Mutating a nanobody against an archaeal nucleotidyl transferase domain

The target is a polymerase nucleotidyl transferase domain-containing protein from an unclassified member of the Methanosarcinales, and the sequence may represent just one domain. The site covers a helix with exposed aromatic and aliphatic side chains, the loop after it and the start of a strand.

Target sequence: MGKERSKLIKSLKEFKDIICQKYDIKEVILFGSQVSGTADEESDVDLIVVGDEFKDKSPLKRPFELYLEWTMDYPVDFLCYTPEEFEEKRNEISIVRHAIHEGIAI

Starting nanobody (VHH): EVQLQASGGGLVQAGGSLRLSCAASRSIFSTNYIGWYRQAPGKQRELVASISSDGDTIYPDSVKGRFAISRDNAENTVYLQMNSLKPEDTAVYYCNTVGPRALRFWGQGTQVTVSS

Predicted starting complex, target first:
């Protein structure tokens, strides 16, 4: 249980390093079932990704290049925000606010 | 449940071309990105082409300019045109959805072998 999450977090740090080198990315936050301890083998990895890379991109296109860098054998859901949008979402009652408070910064 | 089946692999000389097909059991293209992946022995599976619901495409640098993904919505089929093949492209090729709705079942894939 803790061994599997430690392995996931280590792999996510490597992923963050790669995308920060290639793209203008500032923060990666793991949230959802992988954090709350309700994950099973079918569970997605849920990530908030924050960076200026997403400026001028529609929400649907923001995660597209990140999938090229995703090599782990998990389904992944990227919630992508600019730093400005992230600060706005932090101050709202939202799933994003919950994820910021309960999640694990990578 | 949607099934995706890759086919069209084979043995080809370096510099040659192959076209792979990915047939879907029903239309899924309006709600899913579709991708081609490959896995060589002892390596992790990697995405080598993806097409969005709007038809936009992306490729990693290792295949950019040599591989082209396309789709035929009427036939529920996605294609991968592979040109200027190299021995390093030898792998089992799979198609799957990309992103949060990714299917956990990968199927058998289709073997591509590029001889020197």
């Amino acid at each position: 249980m803790g061994k599997e999450r430690s392995k996931l977090i280590k792999s996510l740090k490597e992923f963050k390093d790669i995308i920060c080198q290639k793209y203008d990315i500032k923060e990666v936050i793991l949230f959802g079932s992988q954090v709350s301890g309700t994950a099973d083998e079918e569970s997605d990895v849920d990530l908030i990704v924050v960076g200026d890379e997403f400026k001028d991109k529609s929400p649907l296109k923001r995660p597209f290049e990140l999938y090229l860098e995703w090599t782990m054998d998990y389904p992944v859901d990227f919630l992508c925000y600019t730093p400005e949008e992230f600060e706005e979402k932090r101050n709202e009652i939202s799933i994003v606010r919950h994820a910021i408070h309960e999640g694990i910064a990578i | 449940e949607v099934q995706l089946q890759a086919s069209g692999g084979g043995l080809v000389q370096a510099g040659g071309s192959l076209r792979l097909s990915c047939a879907a059991s029903r239309s899924i293209f309006s709600t899913n990105y579709i991708g081609w992946y490959r896995q060589a022995p002892g390596k992790q599976r990697e995405l080598v082409a993806s097409i969005s619901s709007d038809g936009d495409t992306i490729y990693p640098d290792s295949v950019k300019g040599r591989f082209a993904i396309s789709r035929d919505n009427a036939e529920n089929t996605v294609y991968l045109q592979m040109n200027s093949l190299k021995p390093e492209d030898t792998a089992v090729y799979y198609c799957n959805t990309v992103g949060p709705r990714a299917l956990r079942f990968w199927g058998q894939g289709t073997q591509v072998t590029v001889s020197s």

All structures and binding outcomes here were computed, not measured. Numbering runs sequentially along each chain rather than following an antibody scheme.

In the starting model, the binder's Y33, L47, I58 and V98 covered the target's F64, Y67 and L68, while CDR3 lay along target P75 and D77. Binder D56 and R45 formed salt bridges with target K61 and D73, respectively. Each mutant was made from the current lead, initially this design, and its mutations were kept only if it beat that lead.

L103→G was predicted to impair binding. This CDR3 leucine had no steady contact with the target, so lost contacts could not explain the result, and the mutant had no reliable pose to inspect. Glycine may have loosened the loop in this background.

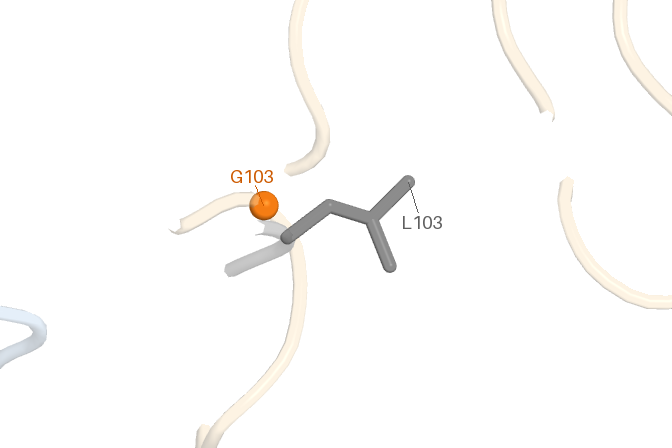
L103→G laid onto the earlier pose, with the old side chain gray and the new one orange; target residues, blue in these close-ups, are too distant to appear. Only one of the repeated predictions is pictured each time, with dashes for its possible hydrogen bonds; the text follows the consensus of the predictions, so the two can differ.

P100→V kept predicted affinity about unchanged. The CDR3 proline had rested against target D77. Valine did too, and added a backbone hydrogen bond with target V76. Unlike proline, valine has a backbone NH to offer, but the new bond brought no clear gain, and the lead stayed the same.

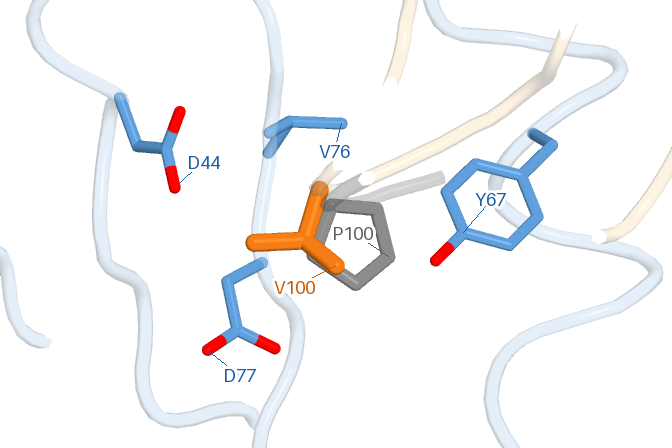
P100→V with target D44, Y67, V76 and D77.

With Y33→R/I58→T/A102→L, binding was expected to decrease. Y33 in CDR1 had lain against target F64 and Y67 and hydrogen-bonded to the L60 backbone. I58 in CDR2 had touched target F64, E65 and L68, and A102 in CDR3 had met P75. The mutant could not be placed with confidence. Polar replacements over the greasy helix were a plausible cause, though no single mutation could be blamed.

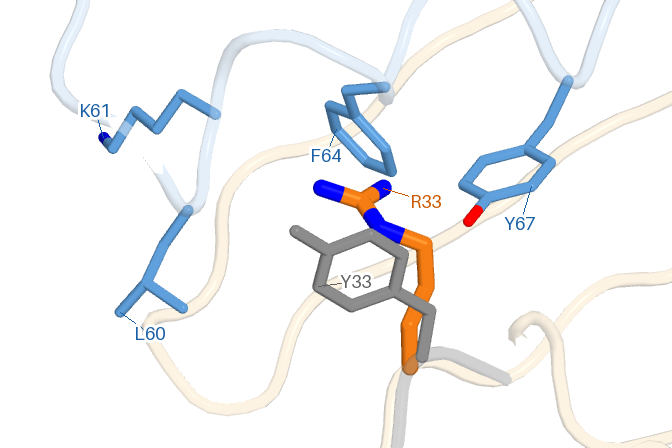
Y33→R laid onto the earlier pose, with target L60, K61, F64 and Y67.

Making D54→P sent predicted binding down and left the pose uncertain. This CDR2 aspartate had no consistent partner on the target, so the contacts offered no explanation. Proline may have restricted the turn, or the negative charge near target K61 may have been useful.

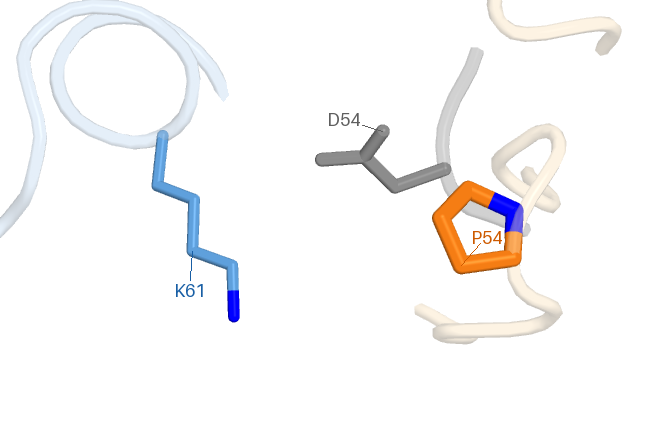
D54→P with target K61.

D56→N was predicted to weaken binding. The CDR2 aspartate had paired with target K61 and leaned on F64, whereas the mutant found no dependable pose. Asparagine has nearly the same shape but no charge, which suggested that the salt bridge mattered.

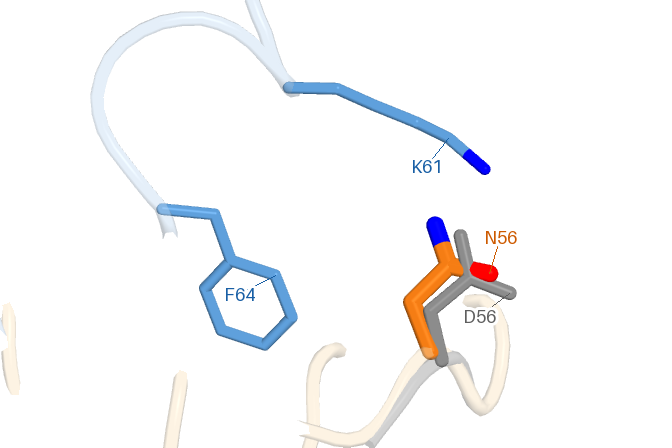
D56→N laid onto the earlier pose, with target K61 and F64.

Y33→E/G99→V/P100→V lowered predicted affinity, and no convincing pose emerged. Glutamate replaced the ring covering target F64 and Y67, while valine added bulk where CDR3's G99 had only grazed target Y67, P75 and V76. Since P100→V alone had been neutral, suspicion fell on the other two mutations.

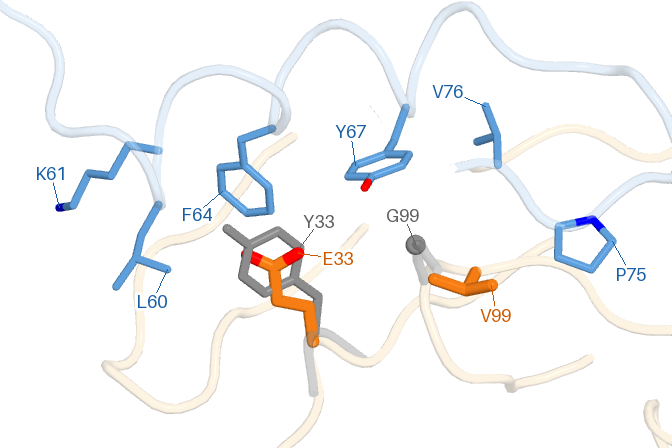
Y33→E and G99→V laid onto the earlier pose, with target L60, K61, F64, Y67, P75 and V76.

With I58→L, binding was expected to fall below the current lead's. Isoleucine had fitted against target F64, E65 and L68, and the leucine mutant had no trustworthy placement. The two are similarly hydrophobic, so the different branching may have suited this particular arrangement less well.

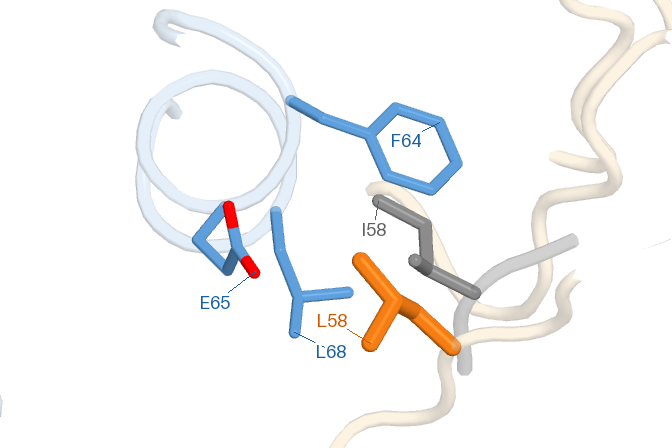
I58→L with target F64, E65 and L68.

Putting in R104→L brought predicted binding down. This CDR3 arginine had hydrogen-bonded to the backbone of target E41 and touched E42 and P75. The mutant's pose was unresolved, but a leucine side chain cannot donate hydrogen bonds and would likely suit those acidic surroundings poorly.

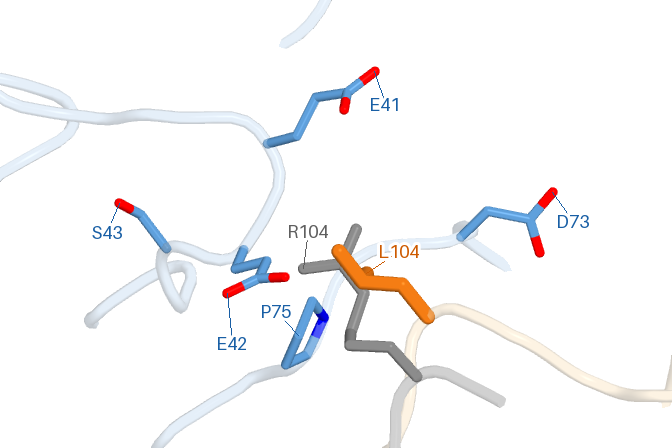
R104→L with target E41, E42, S43, D73 and P75.

S50→F was predicted to improve binding. The small CDR2 serine had made no lasting contact, whereas phenylalanine reached target F64, Y67 and L68, apparently filling a gap over the hydrophobic face of the helix. The pose shifted as well. Binder D54 gained a salt bridge with target K61, R101 met D44, and P100 moved from D77 to Y67. Binder Y33 lost its hydrogen bond to L60, and L47 left Y67. This mutant became the current lead.

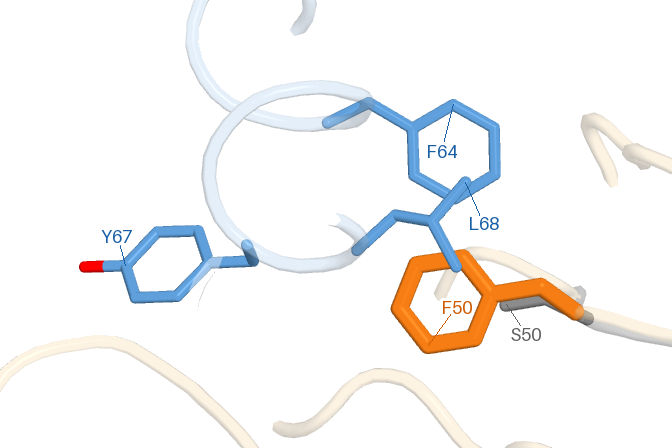
S50→F with target F64, Y67 and L68, the old binder laid onto the new pose.

Y33→E/F50→Y/L103→R lowered predicted affinity sharply. In the lead, Y33 and F50 shared target F64 and Y67, and L103 now lay against target D73, Y74 and P75. The mutant lacked a credible pose. All three mutations brought polar groups into packed positions, a possible cost that could not be divided among them.

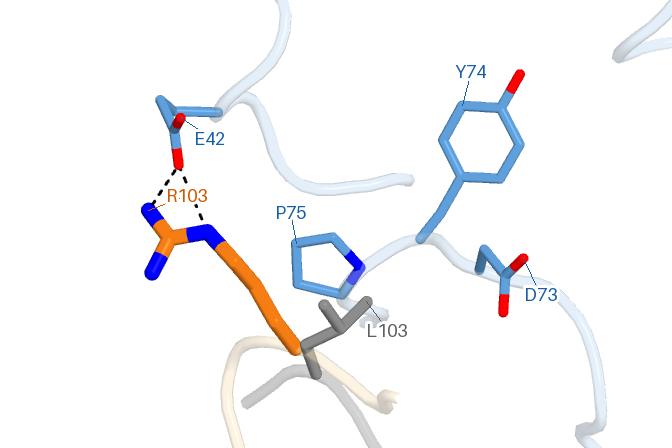
L103→R with target E42, D73, Y74 and P75.

With G99→W, binding was expected to drop steeply. Glycine had only brushed target Y67 and V76, and the tryptophan mutant could not be docked reliably. Such light contact need not mean spare room: glycine may have been what let the loop pass so close.

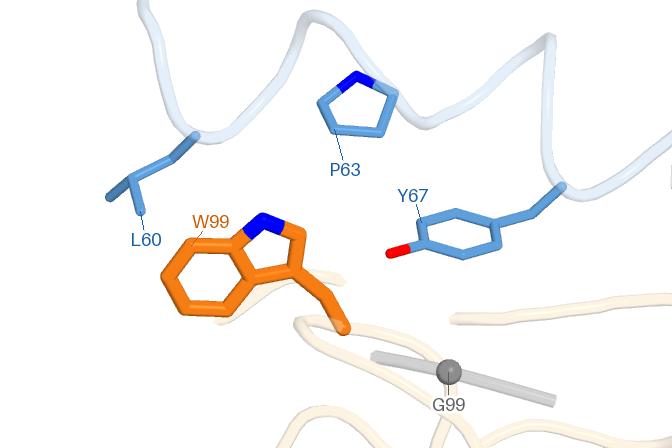
G99→W with target L60, P63 and Y67.

Making D56→L took predicted binding far down, with no settled pose. Leucine might have kept the aspartate's contact with target F64, but it could not pair with K61. As with asparagine, the missing charge was the likeliest reason.

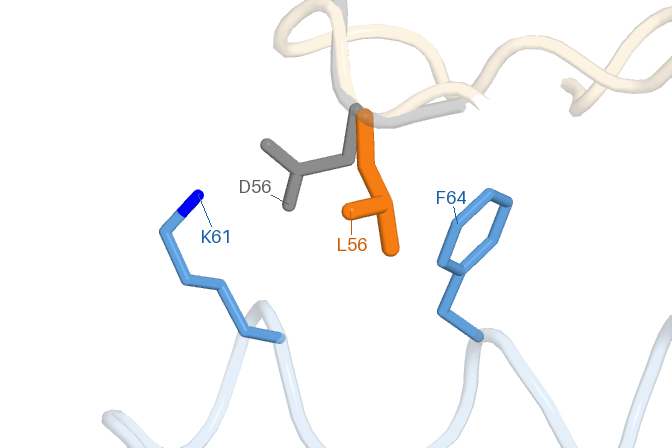
D56→L laid onto the earlier pose, with target K61 and F64.

Y33→E/F50→Q/V98→I was predicted to impair binding severely. All three original residues had touched target Y67, and the two aromatics had also covered F64. No clear pose remained. Replacing both rings with polar chains looked more damaging than adding one carbon at CDR3's position 98, though these effects were not separated.

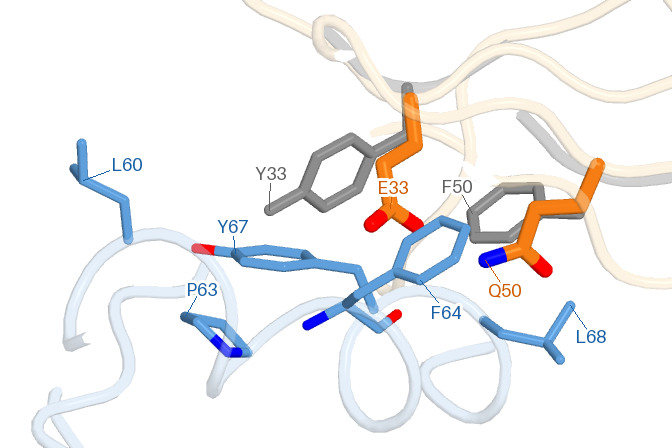
F50→Q and Y33→E laid onto the earlier pose, with target L60, P63, F64, Y67 and L68.

G99→M/P100→Y/L103→K cut predicted affinity heavily and left the placement in doubt. The CDR3 loop had skimmed target V76 with G99, met Y67 with P100 and covered D73 to P75 with L103. Crowding at position 99 would fit the tryptophan result, although either companion mutation could have contributed.

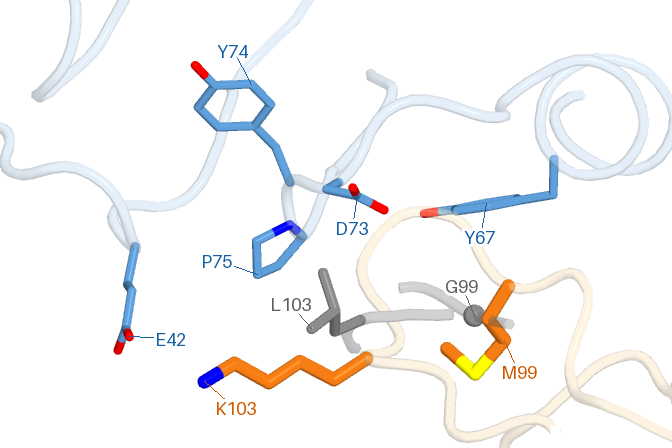
L103→K and G99→M laid onto the earlier pose, with target E42, Y67, D73, Y74 and P75.

With Y33→N/F50→S/A102→S, binding was expected to fall far below the current lead's, and the model gave no firm pose. A102 had hardly reached target P75, but the other two mutations removed both rings from target F64 and Y67. Returning position 50 to serine also undid the earlier gain, which probably explained part of the loss.

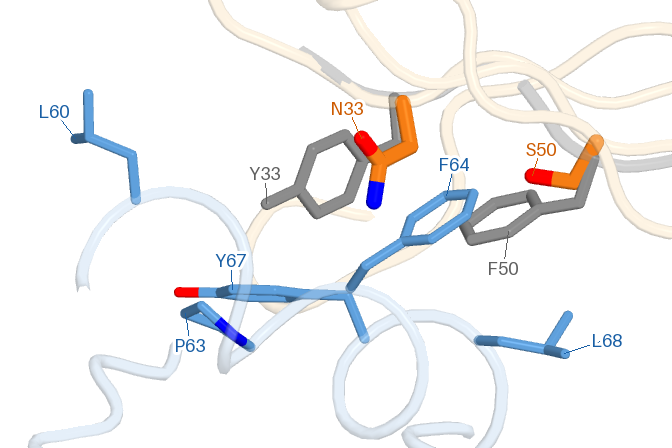
Y33→N and F50→S laid onto the earlier pose, with target L60, P63, F64, Y67 and L68.

Introducing Y33→W/T57→L/R104→Y sent predicted binding down a long way, without a dependable pose. Y33 had packed against target F64 and Y67, T57 in CDR2 had grazed F64, and R104 had hydrogen-bonded to the backbone of target Y67 and W70. Tryptophan may have been too large, or the arginine's hydrogen bonds may have been missed.

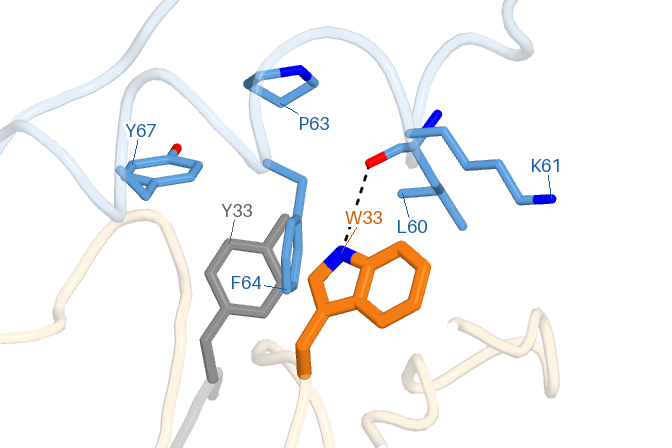
Y33→W with target L60, K61, P63, F64 and Y67.

P100→V, now alongside F50, was predicted to improve binding. Proline had sat against target Y67, whereas valine touched D44 and D77 and made a backbone hydrogen bond with V76. As the pose shifted, binder R45 regained target D73, L47 regained Y67, and R104 returned to the E41 backbone. Binder F50 lost L68, D54 lost K61, and R101 lost D44. The same mutation had been neutral before, so its value seemed to depend on F50. This mutant became the current lead.

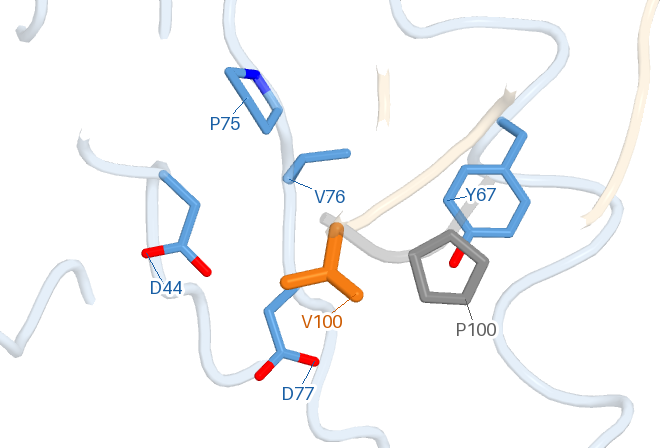
P100→V with target D44, Y67, P75, V76 and D77.

S53→P/I58→L/L103→G raised predicted affinity, and this mutant took over as lead. Position 53 in CDR2 had no steady target contact before or after. L58 kept only target F64 of isoleucine's partners, while G103 lightly touched target M72 to P75, where leucine had held no stable contact. The pose moved again: binder F50 recovered L68, V98 reached W70, and R104 bonded to the Y67 backbone. The R45 salt bridge, L47's contact with Y67 and V100's bond to V76 were lost. Both I58→L and L103→G had hurt predicted binding alone in the starting design, so background or combination apparently mattered, and no one mutation could take the credit.

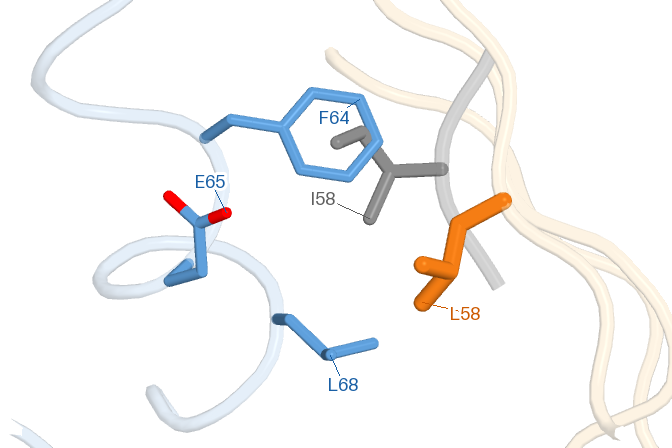
I58→L with target F64, E65 and L68.

The best design overall therefore carried S50→F/S53→P/I58→L/P100→V/L103→G. Its predicted binding was far better than the starting design's, with moderate confidence in the modelled interface.

Final sequence: EVQLQASGGGLVQAGGSLRLSCAASRSIFSTNYIGWYRQAPGKQRELVAFISPDGDTLYPDSVKGRFAISRDNAENTVYLQMNSLKPEDTAVYYCNTVGVRAGRFWGQGTQVTVSS

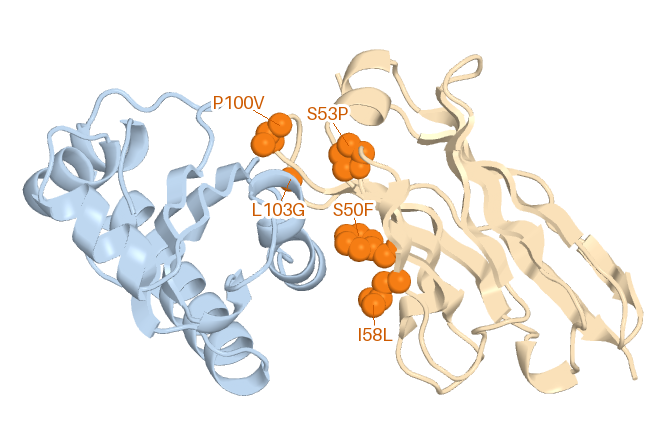
The final complex, with the target pale blue, the binder pale orange and side chains that differ from the start as orange spheres.

For this target, the predictions favored hydrophobic cover over F64, Y67 and L68. Phenylalanine at binder position 50 was the clearest gain, flanked by Y33 and the aliphatic L47, L58 and V98. They also favored aspartate at 56 to pair with target K61, and arginine at 104, which finally hydrogen-bonded to the backbone of target Y67, L68, W70 and M72. Along the strand, they favored glycine at 99, whose backbone ended up bonded to target V76, and valine at 100 against D77.

The predictions argued against removing the charge at 56, adding bulk at 99 or replacing R104. Polar substitutes for the rings at 33 and 50 also fared badly, though these came only with other mutations. Preferences at 58, 100 and 103 varied with the surrounding sequence, so those positions would be worth retesting whenever the modelled pose shifts.